# A nanobody against L-rhamnose mutarotase

The starting design is a 124-residue nanobody that has no settled place on its target, L-rhamnose mutarotase from Actinomycetes: modelling cannot position it with any confidence. All structures and binding outcomes here are computed predictions, and none has been measured.

The target sequence is: MRIALHSEIRDGAIDDYRSAHVRIPDALAATFARIGIRDWTIWRSGHRLFHLVDCEDWDAAVAALQDDPADHAWQADIGRFVEVFRDADGNEGTAPLEEVWDLRTQVS

The starting nanobody is: QVQLQESGGGLVQAGGSLRLSCTTSGFINSYSVMSWFRQAPGEEREFVGEIRLIDGKTRYADSVKGRFTISRDNAKNTFYLQMNSLKTEDTAVYYCARRNPFGYYGNPDFYDPWGQGTQVTVSS

The predicted pose of the binder on its target:
Amino acid sequence: MRIALHSEIRDGAIDDYRSAHVRIPDALAATFARIGIRDWTIWRSGHRLFHLVDCEDWDAAVAALQDDPADHAWQADIGRFVEVFRDADGNEGTAPLEEVWDLRTQVS
Amino acid sequence: QVQLQESGGGLVQAGGSLRLSCTTSGFINSYSVMSWFRQAPGEEREFVGEIRLIDGKTRYADSVKGRFTISRDNAKNTFYLQMNSLKTEDTAVYYCARRNPFGYYGNPDFYDPWGQGTQVTVSS
């Protein structure tokens, strides 16, 4: 399944956010593979971040990450660079964005 | 623009019980984590516990584990802190707060919004 997220970088933290993502910790990458996250790409537009995640089960992955020591350490390191997550209505929240249209579904 | 409001605080004797409520002014999605903190006079806010809305799993600070229980009412967007076997050291202002699942739990900087707090006073 594909999941889209929207988050925002704190003022002055763009370079720190970039530097942290040159290479994520190997233990965190191993966690993603174990919990069924197949791919995760992040695009930046100004302070806005747009995430595309390909995963087996997003609810299960989110639950597993909250118990994972590697993710806990990662969030302690990079959490200070993230201002907020936003939902499909632009309100603060981590619900996946609304999929408005998918060409693959239309042409199949 | 979600707002949180605590209620149910008051004066109680040691060994007694109270139930605090946190009500929301808007929709709280299932990926949210809803938490309780407390702050005694002259101290920093201390994590008490949380409930993960995605699976209902709870987590508690060691100081309250076995005495406090967090639950929710799915029909009313309300969540609760049941406090049993209260001690005088439980005296504090209690806050509810929200974090996203990617936040560092227990650190107040990762929580938004916060409620305004409700006073709990435990007398000897």

Residues are numbered sequentially along each chain, without an antibody numbering scheme. Every substitution is in the nanobody, and each variant is made from, and compared with, the best design so far.

## The three binding loops

The first variant has tryptophan in place of Tyr31 and isoleucine in place of Val33 in CDR1, with asparagine in place of Asp112 in CDR3. Modelling suggests that the binder loses affinity. Both CDR1 side chains grow and CDR3 sheds a charge, but neither design docks reliably, so no contact explains the loss.

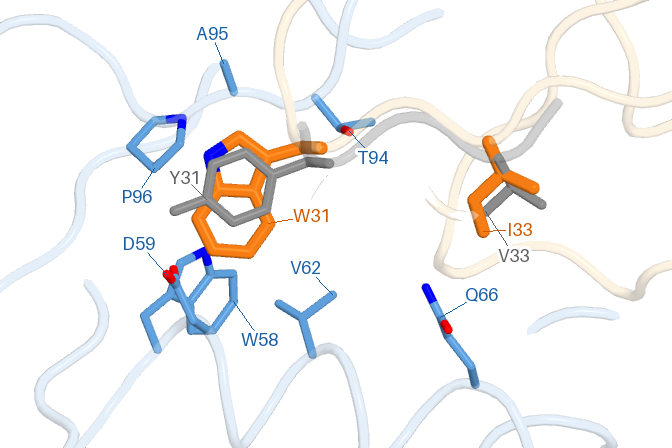
Tryptophan in place of Tyr31 and isoleucine in place of Val33 near target Trp58, Asp59 and Thr94, with old side chains gray, new ones orange and target residues blue. Here and below, any dashes link polar atoms that lie close in one sampled model; a bond that most other predictions lack is treated as absent in the text.

With tyrosine in place of both Asn100 and Pro101, and aspartate in place of Phe110, the binder may well hold the target less avidly. CDR3 trades a small amide and a rigid proline for large rings, and a ring further along for an acid. Its placement stays uncertain, and the starting design stands.

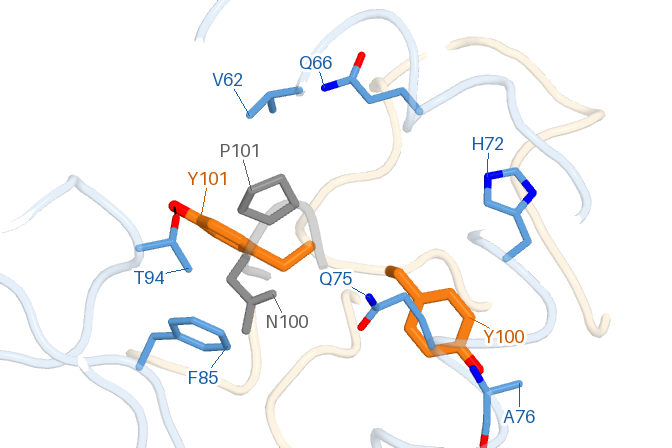
Tyrosines in place of Asn100 and Pro101, with target Val62, Gln66, His72 and Phe85.

A variant with phenylalanine in place of Tyr31, tryptophan in place of Ile54 and glutamate in place of Phe102 is, as modelled, seemingly a weaker binder. It removes a hydroxyl from CDR1, adds bulk to CDR2 and puts a charge in CDR3, again without a trustworthy interface to interpret.

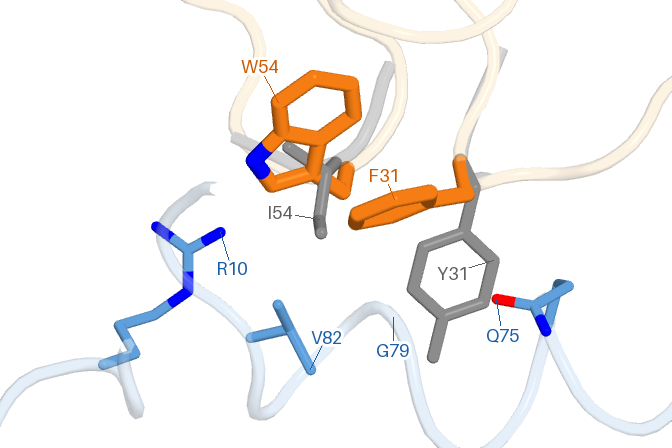
Phenylalanine in place of Tyr31 and tryptophan in place of Ile54, with the old binder laid onto the new pose near target Arg10, Gln75 and Val82.

Leucine in place of Ile54, with tyrosine in place of both Pro101 and Phe102, makes for a worse predicted binder. The substitutions at 54 and 102 are chemically mild, but the nanobody still finds no definite seat, so the cause is unclear.

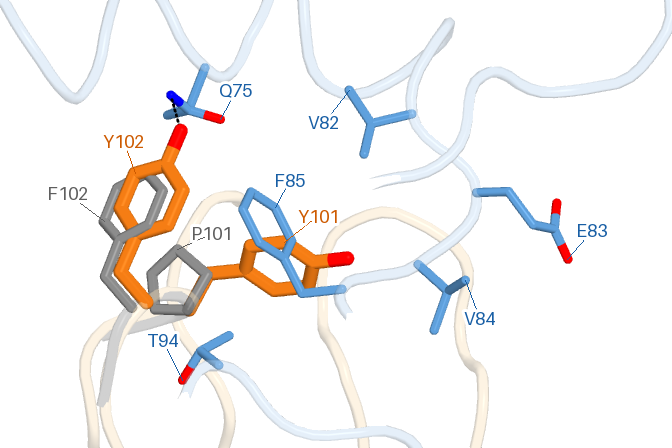
Tyrosines in place of Pro101 and Phe102, with the old binder laid onto the new pose near target Glu83, Phe85 and Thr94.

Next come asparagine in place of Gly103 and arginine in place of Asp112, both in CDR3: probably a far better binder, by prediction. A well-defined complex now appears. Binder Arg112 forms salt bridges with target Glu83, on a strand, and Glu92, in a loop. It also hydrogen bonds to the backbone of the former and lies against the latter, although the target's like-charged Arg10 is close.

A positive side chain plausibly suits this acidic pair. Binder Asn103 makes no lasting contact, but replacing a glycine may restrict the loop's shape, so the credit cannot be divided. Both substitutions are carried forward.

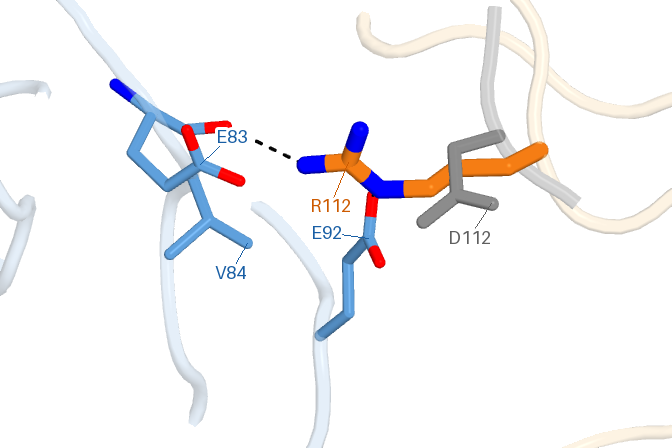
Arginine in place of Asp112, with target Glu83, Val84 and Glu92.

## The helical face and the loop beside it

Given asparagine in place of Arg52 in CDR2, the variant is expected to fall far short of the best design so far. The arginine reaches a helical stretch of the target, hydrogen bonding to the backbone of Ala63, resting on Gln66 and pairing with Asp67. Asparagine is shorter and neutral, and with it the pose becomes uncertain. This particular design seems to rely on that reach or charge.

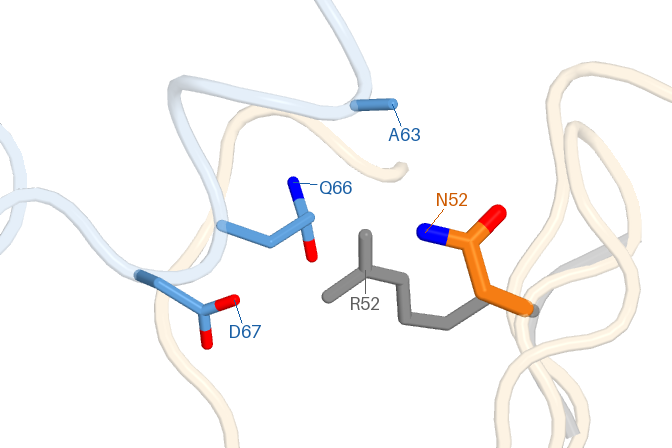
Asparagine in place of Arg52, with target Ala63, Gln66 and Asp67.

Modelling suggests that, with leucine in place of Ile54 and asparagine in place of both Lys57 and Phe102, the binder loses a great deal of affinity. Beforehand, binder Ile54 lies against target Asp59, Val62 and Ala63, binder Lys57 pairs with target Asp67, and binder Phe102 sits among target Trp58, Phe85 and Thr94. Afterwards there is no reliable pose. Losing the charge or the hydrophobic ring could be responsible, as could the altered branching at 54.

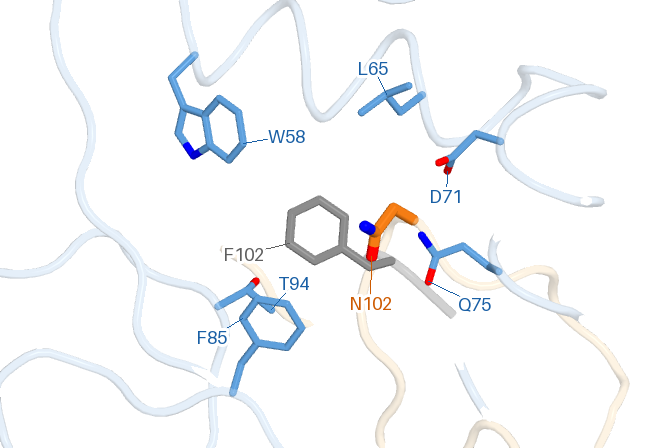
Asparagine in place of Phe102, with target Trp58, Leu65, Phe85 and Thr94.

With glycine in place of Arg52 and tyrosine in place of Pro101, the binder is predicted to bind far less avidly. The arginine's links to the helix are removed just as a much larger side chain replaces the proline that fits against target Val62, Gln66 and Thr94. The complex loses definition, and either substitution, or the pairing, could be the cause in this background.

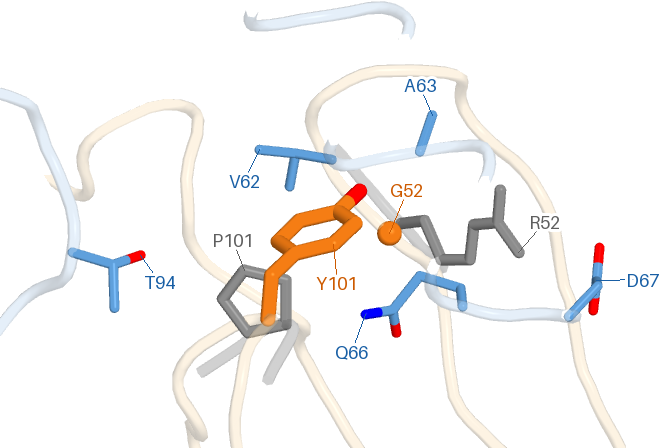
Tyrosine in place of Pro101 and glycine in place of Arg52, with target Val62, Gln66, Asp67 and Thr94.

The variant with glutamate in place of Tyr31, leucine in place of Arg98 and aspartate in place of Pro101 is seemingly a much weaker binder in the model. Binder Tyr31 spans the target's helix and loop, touching Trp58, Asp59, Val62, Thr94, Ala95 and Pro96, with a hydrogen bond to Asp59 and a backbone hydrogen bond to Thr94. Binder Arg98 only grazes target Glu92. The variant has no dependable placement, perhaps because two new acids suit a partly hydrophobic, already acidic surface poorly.

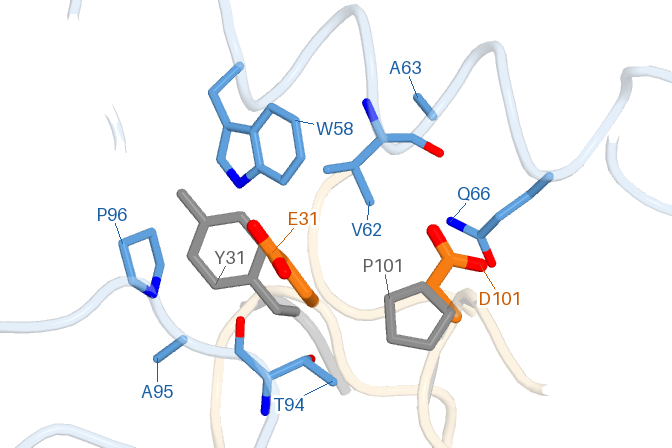
Glutamate in place of Tyr31 and aspartate in place of Pro101, with the variant laid onto the earlier design's pose near target Trp58, Val62 and Thr94.

Lysine in place of Ser30, tyrosine in place of Pro101 and leucine in place of Phe102 make for a better predicted binder. Where the serine has no steady partner, Lys30 forms a salt bridge with target Asp59. Binder Tyr101 keeps the proline's contacts and adds target Trp58, while Leu102 retains only target Phe85. Elsewhere, binder Asn29 leaves target Ala95, and binder Arg112 is no longer close to target Arg10.

Tyrosine at 101 has so far appeared only in losing variants, always beside an aromatic residue at 102. The smaller leucine may make room for it, though the new salt bridge could also account for the gain. All three substitutions are kept.

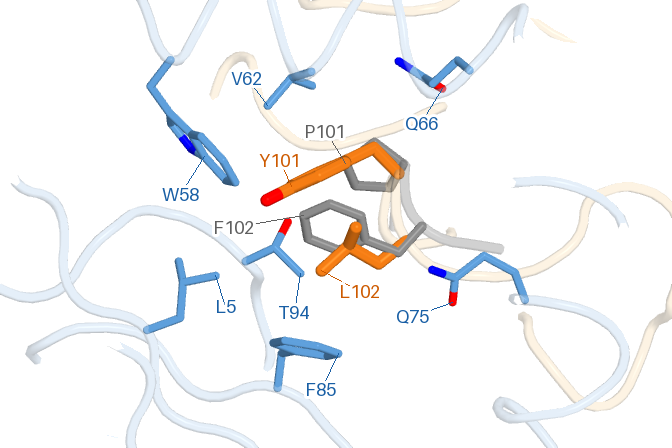
Tyrosine in place of Pro101 and leucine in place of Phe102, with target Trp58, Val62, Gln66 and Phe85.

Now take methionine in place of Tyr31, lysine in place of Tyr101 and asparagine in place of Tyr105: the prediction is a far worse binder. The rings at 31 and 101 both lie against target Trp58 and Val62, and the ring at 105 against target His72. Without them the pose is unresolved, which suggests that this aromatic packing matters collectively.

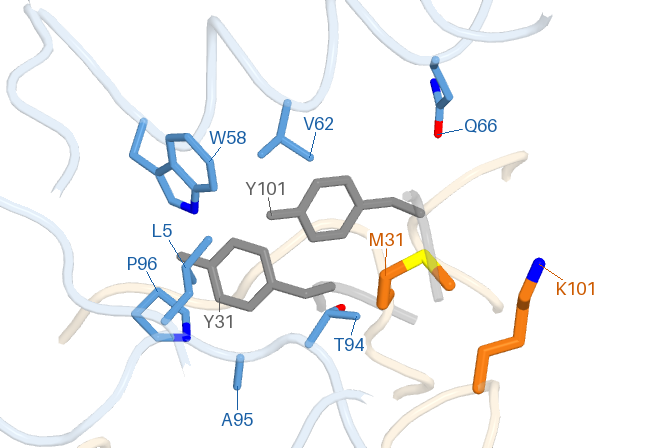
Methionine in place of Tyr31 and lysine in place of Tyr101, with target Trp58, Val62, Thr94 and Pro96.

## The far end of CDR3

Given aspartate in place of both Phe110 and Arg112, the variant is expected to roughly equal the best design so far. Position 110 loses its contact with target Gly79, and Asp112 gives up the arginine's bonds to sit near the like charge of target Glu92. The contacts do not explain why this costs so little, but they caution against treating Arg112 as indispensable. Neither substitution is kept here.

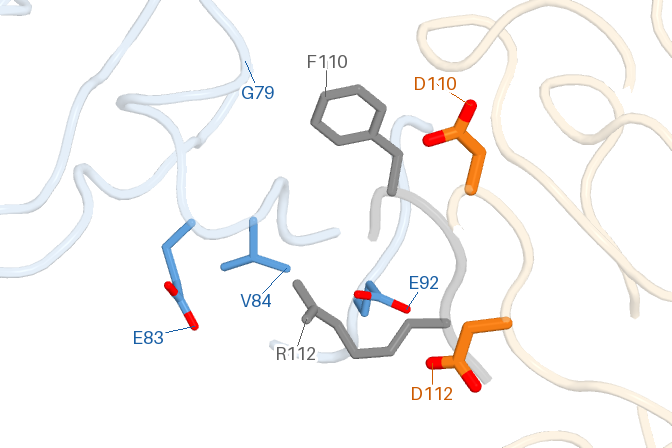
Aspartates in place of Phe110 and Arg112, with target Gly79, Glu83 and Glu92.

Modelling suggests that, with asparagine in place of Asp109, the binder retains about the same affinity. Neither side chain steadily engages the target, which fits a neutral result, although binder Tyr104 does lose its contact with target His72. The best design so far is unchanged.

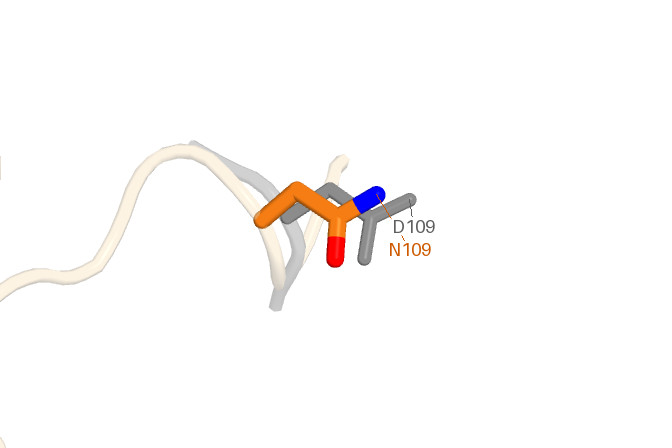
Asparagine in place of Asp109, with no target residue near enough to be drawn.

## CDR2 and CDR3 across the site

With glycine in place of Arg52, this time alone, the modelled binder may well bind more avidly. Glycine makes none of the arginine's contacts with target Ala63, Gln66 and Asp67, but CDR3 adjusts. Binder Asn100 meets target Gly93, Tyr101 gains a backbone hydrogen bond to target Thr94, and Leu102 reaches target Trp58. In exchange, binder Tyr31 leaves target Val62, Ile54 leaves target Ala63, and Arg98 loses a salt bridge to target Glu92.

The earlier, much poorer variant with Gly52 and Tyr101 differs from this one only in having Ser30 and Phe102. Presumably Lys30, Leu102 or both let the nanobody resettle favorably once the long arginine is gone. Gly52 is carried forward.

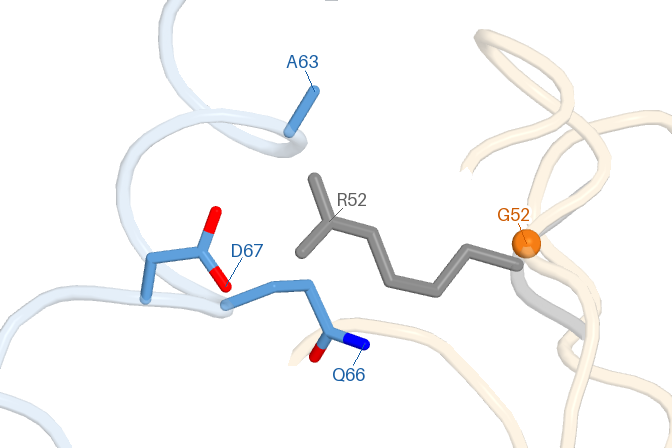
Glycine in place of Arg52, with target Ala63, Gln66 and Asp67.

The variant with asparagine in place of Asp55, aspartate in place of Phe110 and histidine in place of Tyr111 is seemingly a stronger binder as modelled. Its new side chains touch little. Asn55 brushes target Gln66 as well as Ala63, Asp110 trades the ring's contact with target Gly79 for a glancing one with Arg10, and position 111 still has no steady partner.

Elsewhere, binder Glu50 gains a hydrogen bond to target Gln66, binder Lys57 gains a backbone hydrogen bond to the same residue, and binder Ile54 shifts from target Val62 to Ala63. The recently gained contact with target Gly93 and Tyr101's backbone bond to target Thr94 disappear. Removing an acid may help CDR2 settle on an acidic helix, though no variant isolates this. All three are kept.

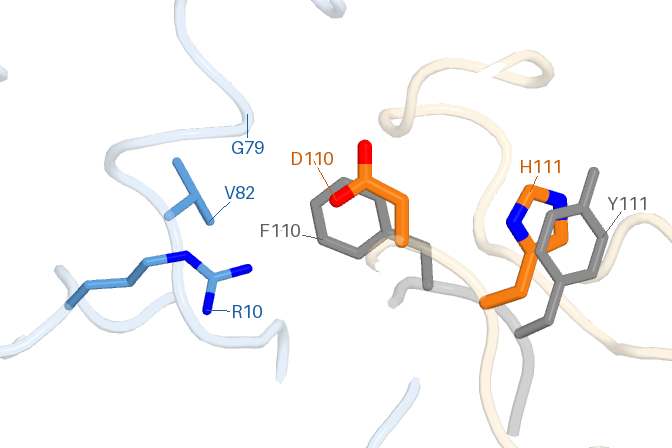
Aspartate in place of Phe110 and histidine in place of Tyr111, with target Arg10, Gly79 and Val82.

Phenylalanine in place of Asn100, with tyrosine in place of both Leu102 and Arg112, makes for a far worse predicted binder. Phe100 adds target Glu92 and Gly93 to the existing Thr94 contact, while Tyr102 keeps target Phe85 and exchanges Val62 for Thr94. Tyr112 loses the arginine's hold on target Glu83 and Glu92. Binder Tyr101 also leaves target Ala63, Ile54 regains target Val62, and Arg59 swaps its packing against target Gln66 and Asp67 for a salt bridge to the latter.

Since an earlier variant tolerates losing Arg112, crowding by rings at 100 and 102 is a plausible contributor.

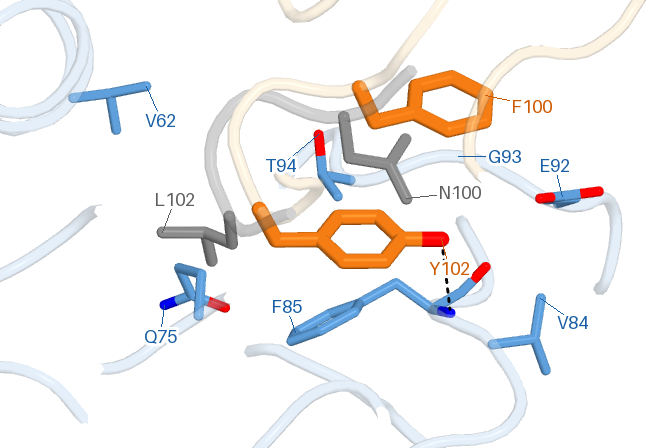
Phenylalanine in place of Asn100 and tyrosine in place of Leu102, with target Val62, Phe85, Glu92 and Thr94.

## The whole interface

The best design overall carries Lys30, Gly52, Asn55, Tyr101, Leu102, Asn103, Asp110, His111 and Arg112. It has a confidently modelled interface and is predicted to bind far better than the starting design.

Its sequence is: QVQLQESGGGLVQAGGSLRLSCTTSGFINKYSVMSWFRQAPGEEREFVGEIGLINGKTRYADSVKGRFTISRDNAKNTFYLQMNSLKTEDTAVYYCARRNYLNYYGNPDDHRPWGQGTQVTVSS

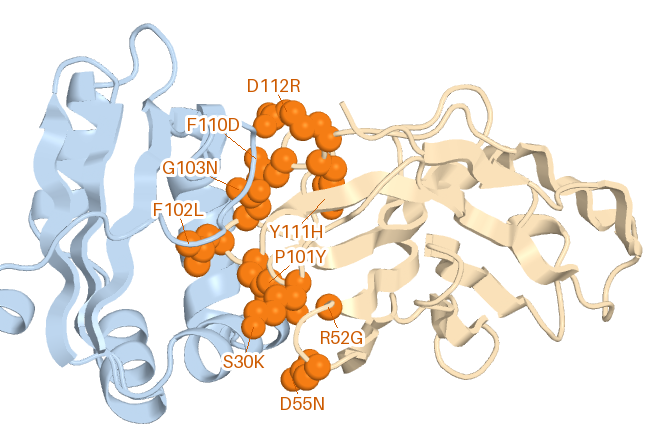
The whole final complex, with the target pale blue, the binder pale orange and the side chains that differ from the start as orange spheres.

The predictions favor a binder with an aromatic and aliphatic center. Tyrosine at 31 bridges target Trp58 and Asp59 to the loop from Thr94 to Pro96, and tyrosine at 101 covers target Val62, Ala63 and Gln66. Leucine at 102 meets target Val62 and Phe85, and isoleucine at 54 rests on target Asp59 and Ala63. Tyrosines at 104 and 105 lie against target His72.

Around that center they favor positive side chains facing acids: Lys30 at target Asp59, Lys57 at target Asp67 and, less critically, Arg112 at target Glu92. They also favor hydrogen bonds from CDR2 to target Gln66, with glycine at 52 preferred only once Lys30, Tyr101 and Leu102 are present.

They argue against replacing binder Tyr31, and against a charge at 101, a ring at 100, or a polar side chain or tyrosine at 102, although each of these warnings comes from combined substitutions. Above all, they favor judging a side chain together with its neighbors, since the same residue at 52 or 101 appears in both poorer and better designs.